Mutating an antibody Fv against general stress protein CsbD

The target is general stress protein CsbD, from the Bacteroidota/Chlorobiota group: MVMATEKMNEDWRRIRDQIKDIWDDADFDNKQMKRARGNFTKIVGLIHDKTEEPIEEIRRKMSAIL

The starting Fv, with its heavy chain (HC) and light chain (LC) each numbered sequentially: VH: QVQLVQSGAEVKKPGSSVKVSCKASGGSIIDSISSWVRQAPGQGLEWMGWIIPILNSTNYAQKFQGRVIITADESSNTAYMELNSLKSEDTAVYYCAKLDEYDYSRRSDNDDVLKFIWGQGTMVTVSS VL: DIVLTQTPLSLPVSLGDQASISCRSSQSLLDDDGDTNLHWYLQKPGQSPKLLIYKVSNRASGVPDRFSGSGSGTDFTLKISRVEAEDLGVYFCSQLDDDDTLTFGAGTKLELK

The two are predicted to dock like this:
Amino acid sequence: MVMATEKMNEDWRRIRDQIKDIWDDADFDNKQMKRARGNFTKIVGLIHDKTEEPIEEIRRKMSAIL
Amino acid sequence: QVQLVQSGAEVKKPGSSVKVSCKASGGSIIDSISSWVRQAPGQGLEWMGWIIPILNSTNYAQKFQGRVIITADESSNTAYMELNSLKSEDTAVYYCAKLDEYDYSRRSDNDDVLKFIWGQGTMVTVSS
Amino acid sequence: DIVLTQTPLSLPVSLGDQASISCRSSQSLLDDDGDTNLHWYLQKPGQSPKLLIYKVSNRASGVPDRFSGSGSGTDFTLKISRVEAEDLGVYFCSQLDDDDTLTFGAGTKLELK
Repeated sequence: MVMATEKMNEDWRRIRDQIKDIWDDADFDNKQMKRARGNFTKIVGLIHDKTEEPIEEIRRKMSAIL
Repeated sequence: QVQLVQSGAEVKKPGSSVKVSCKASGGSIIDSISSWVRQAPGQGLEWMGWIIPILNSTNYAQKFQGRVIITADESSNTAYMELNSLKSEDTAVYYCAKLDEYDYSRRSDNDDVLKFIWGQGTMVTVSS
Repeated sequence: DIVLTQTPLSLPVSLGDQASISCRSSQSLLDDDGDTNLHWYLQKPGQSPKLLIYKVSNRASGVPDRFSGSGSGTDFTLKISRVEAEDLGVYFCSQLDDDDTLTFGAGTKLELK
């Protein structure tokens, strides 16, 4: 249990930081993003809300970093 | 609207394995957590584990660690649960449950409740 | 691990009765954000479980207001003000901890006398 949780958090931090690098003009709430880590459509929605970028474009960019 | 359809009932002998499938429609299996929960006849719900496919991450309940494998396949839009070394006490209905896709249009930031959409269940009977 | 203990395990009622179901947690369910992650599900005969109440007291979409949840810390209650036939089934409390381990109570069967 503990090792799986630590690896998941490490993988999440990497993905979170890549999101922040791609959409570097947006100010993402780290707590809100972490709560969405199990729900990809919520992550995409948060990015859309901050950037106004079309959902389809966000999903394509996310597919490249996952 | 996401729907989950599970594979049909199975009868297995002790010591064998079962692999139950859970096909999603109206949404993508890899977009959110897929959980597996079982219910022995006349008993309560017992969580077995989950997968977050985009993180390539699984977490199994300690009772099932080493016997269960949960996977998700994007091309077939299907999640799987394999339970090995079956015993008679593994006789149960096995459910997949997928975290519902977020409806961003009207939900508040604090409305991140884990709302699961459940499959219809798969009866697995282990008899000697 | 967190243990959820439900009482009673069987609750015979007449239609129109008030019903009250208890769930007790082995440790506090209050998370770092100030949320209490205790949820209630109803499983009707022959069906999969459906979410009824989330985070102690919030009704899921489509759930009638005769259902209410309350409690804090380790002690939680689900009440039905006037039981209807469609309310019969098994009620489970559940929680999801910080490691995403999902736990259920043993269930309370709401059934006719």

Every structure here is modelled, and every verdict on binding is a prediction drawn from those models rather than a measurement.

1. Q: Is HC E101S likely to harm binding? A: No, it is likely neutral. In CDR-H3, the glutamate only grazes target T41, and serine grazes target N39 and T41, so the charge seems to contribute little. The starting design remains the template, the best design so far, on which each candidate is built.

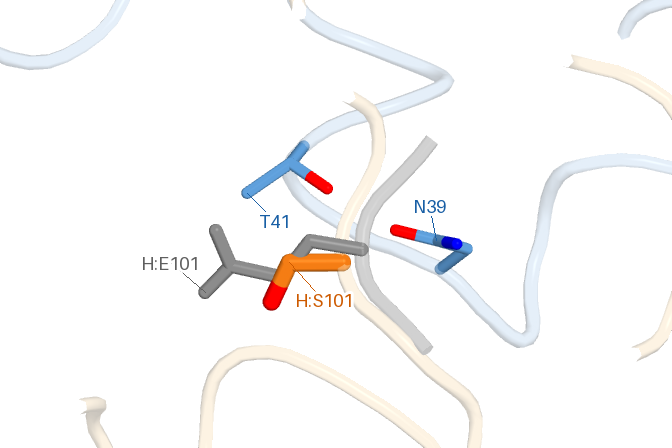
HC E101S beside target N39 and T41, with the old side chain gray, the new one orange and target residues blue. The close-ups each come from a single predicted structure, whose polar contacts are dashed; the discussion ignores those that don't recur across predictions.

2. Q: Plainly, are HC D31S and HC T58R together predicted to help or harm binding? A: Neither, really. Serine in CDR-H1 gives up a salt bridge to target R59 and packing against T41, but keeps the backbone hydrogen bond with target F40, which needs no particular side chain. In CDR-H2, arginine loses threonine's faint contact with target A4. The template stands.

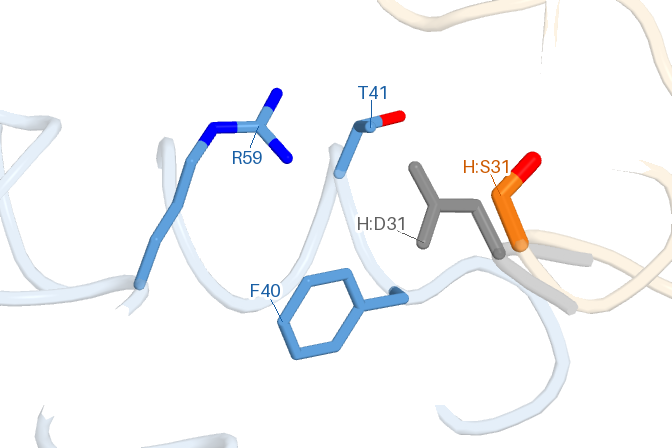
HC D31S with target F40, T41 and R59.

3. Q: Does HC L99P weaken or strengthen predicted binding? A: It strengthens it. This CDR-H3 leucine brushes target G38 and N39, proline brushes only N39, and HC Y102 loses its backbone hydrogen bond to target T41. These contacts do not explain the gain, though proline may favor a useful loop shape by restricting the backbone. This candidate becomes the template.

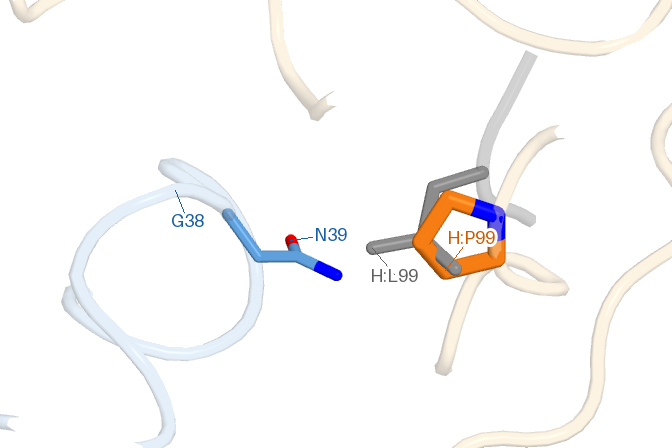
HC L99P with target G38 and N39.

4. Q: Relative to the template, would LC D100F be expected to raise or lower binding? A: Raise it, most likely, and by a lot. The CDR-L3 aspartate forms a salt bridge with target R37, whereas phenylalanine packs against target M8, R37 and G38. HC I33 also gains packing against target G38, and HC I52 against M8. A methionine, an arginine's hydrocarbon stem and a glycine's exposed backbone plausibly suit a broad ring better than a charge. The mutation is carried forward.

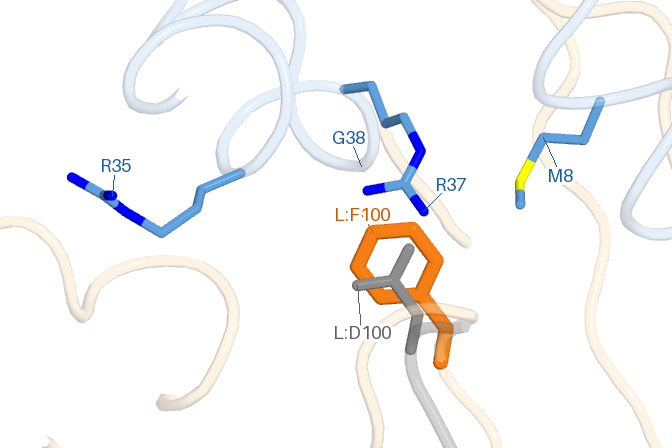
LC D100F with target M8, R37 and G38.

5. Q: How does HC N110T with LC F100Q rate for predicted binding: helps, hurts or neutral? A: It hurts badly. Glutamine merely skims target R37, where the ring covers M8, R37 and G38. Threonine in CDR-H3 drops a marginal contact with target Q32. Losing the ring is the likelier cause, although this pair cannot separate the effects. Neither mutation is kept.

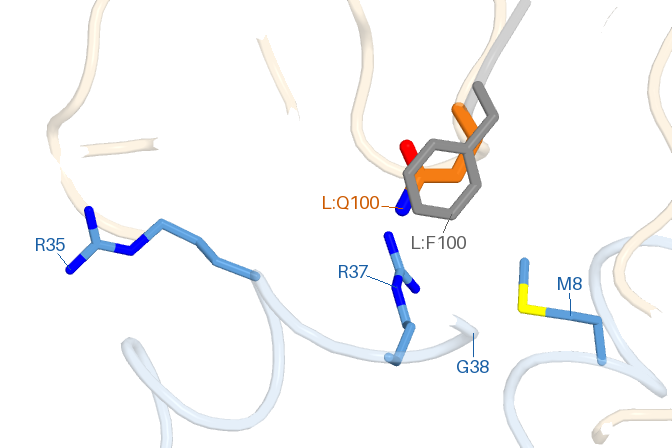
LC F100Q with target M8, R37 and G38.

6. Q: Is the LC F100N variant predicted to bind the target more tightly than the template? A: No, modelled binding is far weaker. Asparagine hardly reaches target R37 and leaves M8 and G38, while HC I52 also loses its packing against target M8. Made alone, this mutation shows that the phenylalanine matters, probably because a small polar amide cannot cover the same surface. The template is unchanged.

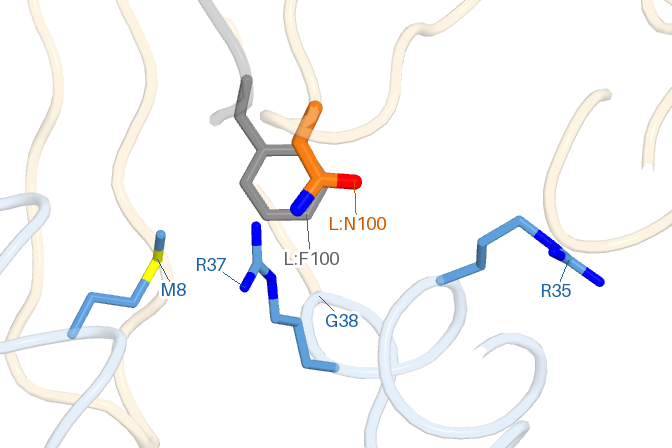
LC F100N with target M8, R37 and G38.

7. Q: Is HC D109Q likely to be harmful to binding? A: No, likely neutral. In the template this CDR-H3 aspartate has only a glancing contact with target K42, and glutamine finds no lasting partner. There appears to be little to lose here, and the template stays.

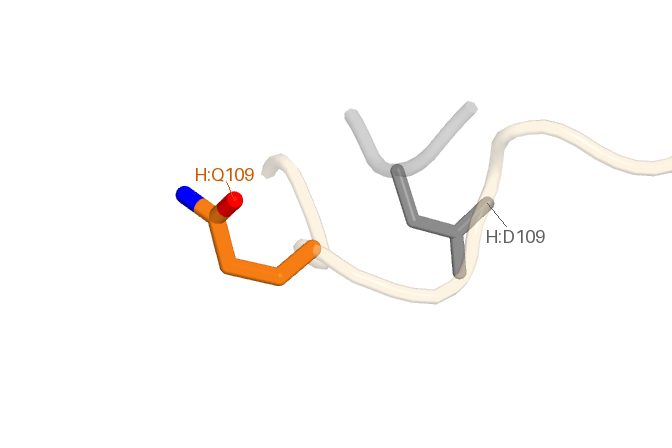
HC D109Q, with the old binder laid onto the new pose and no target residue near enough to draw.

8. Q: Put plainly, should HC S32E with HC T58L be expected to help or harm binding? A: Harm it. Glutamate in CDR-H1 keeps serine's packing against target N39 and adds hydrogen bonds to T41, while leucine, like threonine, just brushes target A4. However, HC I52 and L55 lose their packing against target M8, and HC L55 against W12. That nonpolar loss may outweigh the new bonds, but neither mutation can be blamed alone. Both are dropped.

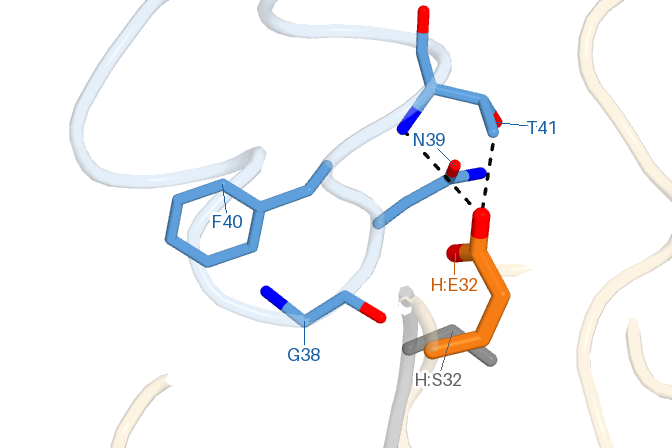
HC S32E with target G38, N39, F40 and T41.

9. Q: Do HC S32I and HC I54R weaken or strengthen modelled binding? A: Together they strengthen it. Isoleucine extends serine's packing from target N39 to T41 as well. In CDR-H2, arginine lies against target F40 and L66 as the old isoleucine does, presumably through its hydrocarbon stem. The gain comes even though HC D31 loses its packing against target T41 and its salt bridge to R59. Credit cannot be divided, and both mutations join the template.

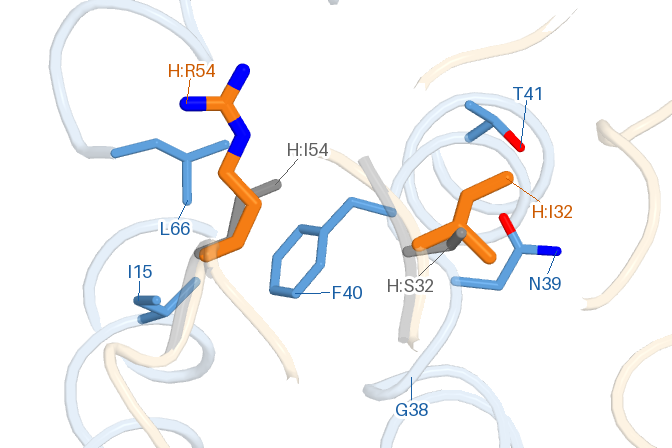
HC I54R and HC S32I with target N39, F40, T41 and L66.

10. Q: Compared with the template, would HC I32Q plus HC N56D be expected to raise or lower binding? A: Neither; binding would likely be unchanged. Glutamine still packs against target N39 and hydrogen bonds to it, perhaps offsetting the lost packing against T41. In CDR-H2, aspartate retains asparagine's backbone hydrogen bond to target K7. The template is retained.

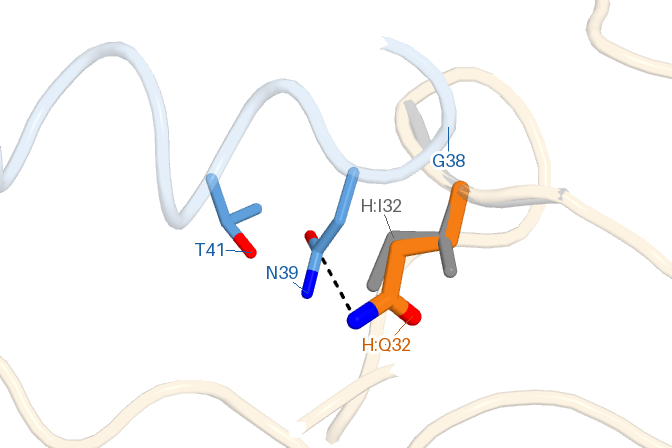
HC I32Q with target G38, N39 and T41.

11. Q: How would you rate HC D109E with LC D99N for predicted binding: helps, hurts or neutral? A: Neutral. Asparagine in CDR-L3 preserves the packing against target T5 and M8 and the hydrogen bond to N9, and replaces the salt bridge to target R37 with a hydrogen bond. Shape may count for more than charge there. Target K42 loses a backbone hydrogen bond from HC position 109 and its salt bridge with HC D112. Neither mutation is adopted.

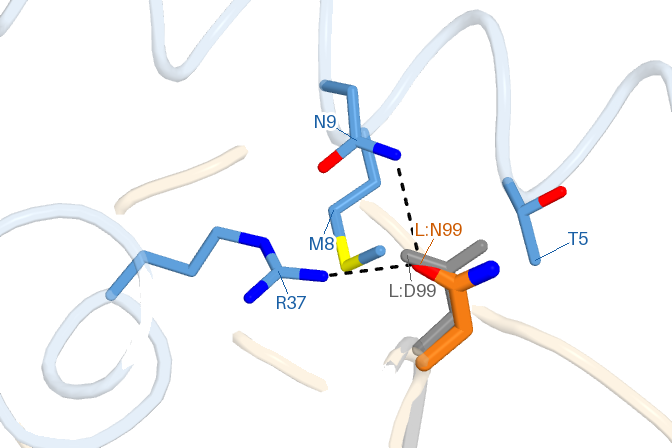
LC D99N with target T5, M8, N9 and R37.

12. Q: Is the HC D112K variant expected to bind more tightly than the template? A: No, computed binding is essentially unchanged. Reversing this CDR-H3 charge removes a salt bridge with target K42, but lysine settles against target R35 and neighboring HC D111 pairs with K42 instead. The acidic loop seems able to compensate. The template keeps its aspartate.

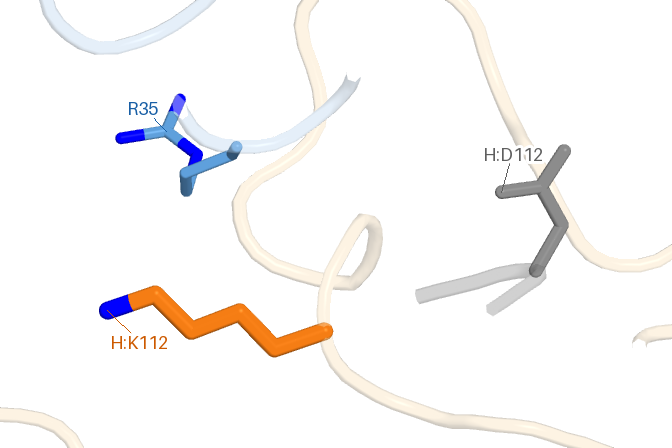
HC D112K with target R35, the old binder laid onto the new pose.

13. Q: Are LC D98Y and LC F100I likely to harm binding? A: Yes, likely very harmful. Tyrosine in CDR-L3 keeps a backbone hydrogen bond to target R37 and rests against R35, but forfeits salt bridges with target K34 and R37. Isoleucine packs against target M8 and R37 but, unlike the ring, misses G38. HC L55 also loses packing against target D11 and W12. Either mutation, or both, could be responsible, and the template stands.

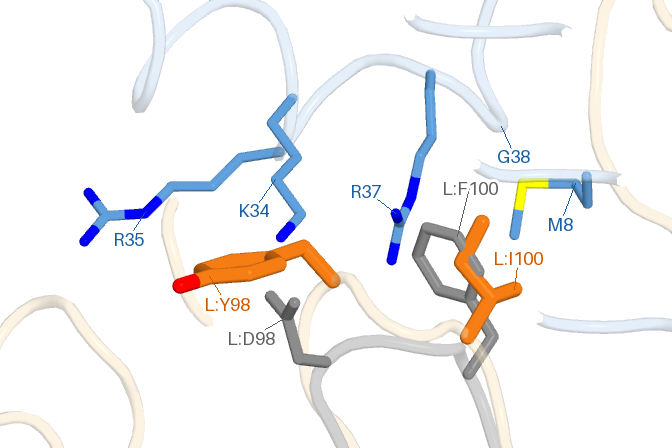
LC F100I and LC D98Y with target M8, K34, R35, R37 and G38.

14. Q: In plain terms, does HC I52E help or harm predicted binding? A: It harms it severely. The CDR-H2 isoleucine packs against target M8 and G38, whereas glutamate offers only a hydrogen bond to the G38 backbone. HC L55 loses its packing against target M8 and W12 as well. Stripping water from a carboxylate in this largely nonpolar spot probably costs more than the bond repays. The candidate is set aside.

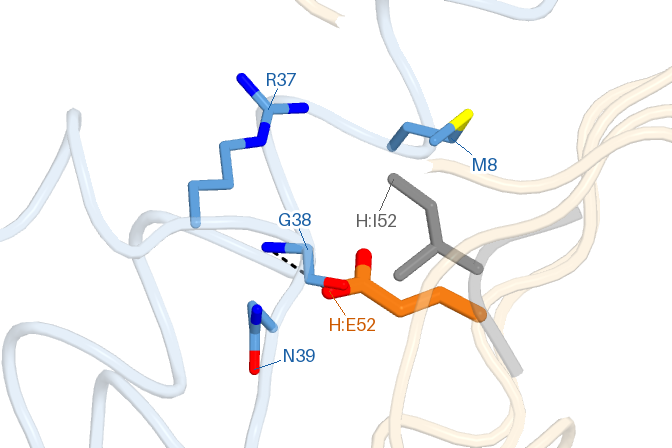
HC I52E with target M8, R37, G38 and N39.

15. Q: Does HC D112E weaken or strengthen computed binding? A: Neither; it holds steady. The longer acid loses aspartate's salt bridge to target K42 and makes no stable target contact. Along with the lysine variant, this suggests that the bridge is dispensable. The template stays as it is.

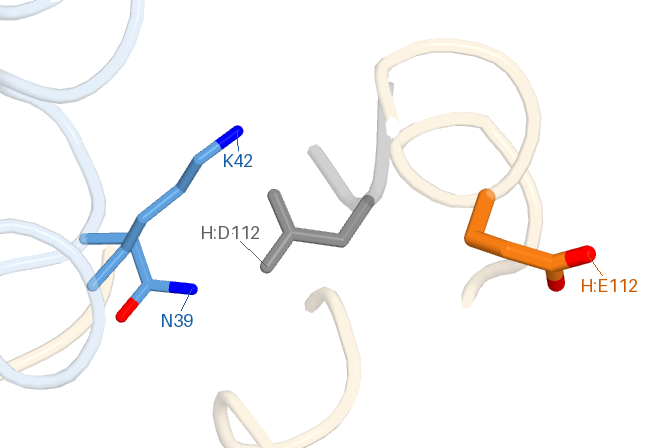
HC D112E with target N39 and K42.

The best design overall is candidate 9, which carries HC S32I, HC I54R, HC L99P and LC D100F. It is predicted to bind far better than the start, and its interface is modelled with confidence.

Its sequence: VH: QVQLVQSGAEVKKPGSSVKVSCKASGGSIIDIISSWVRQAPGQGLEWMGWIIPRLNSTNYAQKFQGRVIITADESSNTAYMELNSLKSEDTAVYYCAKPDEYDYSRRSDNDDVLKFIWGQGTMVTVSS VL: DIVLTQTPLSLPVSLGDQASISCRSSQSLLDDDGDTNLHWYLQKPGQSPKLLIYKVSNRASGVPDRFSGSGSGTDFTLKISRVEAEDLGVYFCSQLDDDFTLTFGAGTKLELK

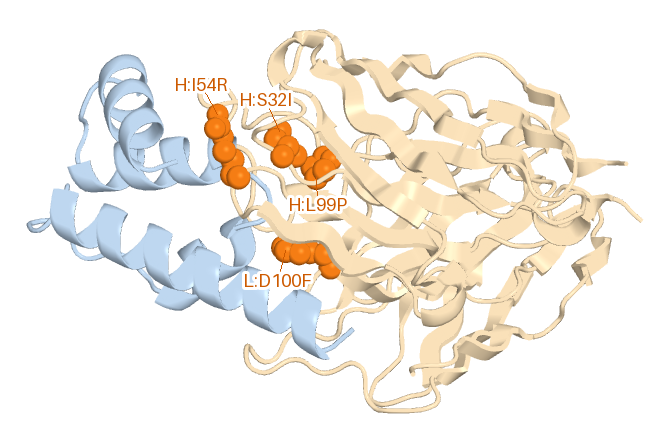
The whole final complex, with the target pale blue, the binder pale orange and side chains that differ from the start as orange spheres.

The predictions chiefly favor nonpolar cover over target M8, R37 and G38. That means an aromatic ring at LC 100 and a hydrophobic side chain at HC 52, with HC I33, W50 and L55 packing alongside. They also favor proline at HC 99 and, as a pair, isoleucine at HC 32 against target N39 and T41 and arginine at HC 54 against target F40 and L66. The backbones of HC 31 and 33 hold target F40 and G38 by hydrogen bonds.

The acids LC D33 and D98 meet the target's basic stretch of K31, K34, R35 and R37 and seem worth keeping, though neither is mutated alone. The models tolerate the mutations tried at HC 31, 56, 101, 109 and 112 and at LC 99, so not every salt bridge matters. They disfavor a polar amide at LC 100, an acid at HC 52, and mutations that gain hydrogen bonds at the expense of packing around target M8 and W12.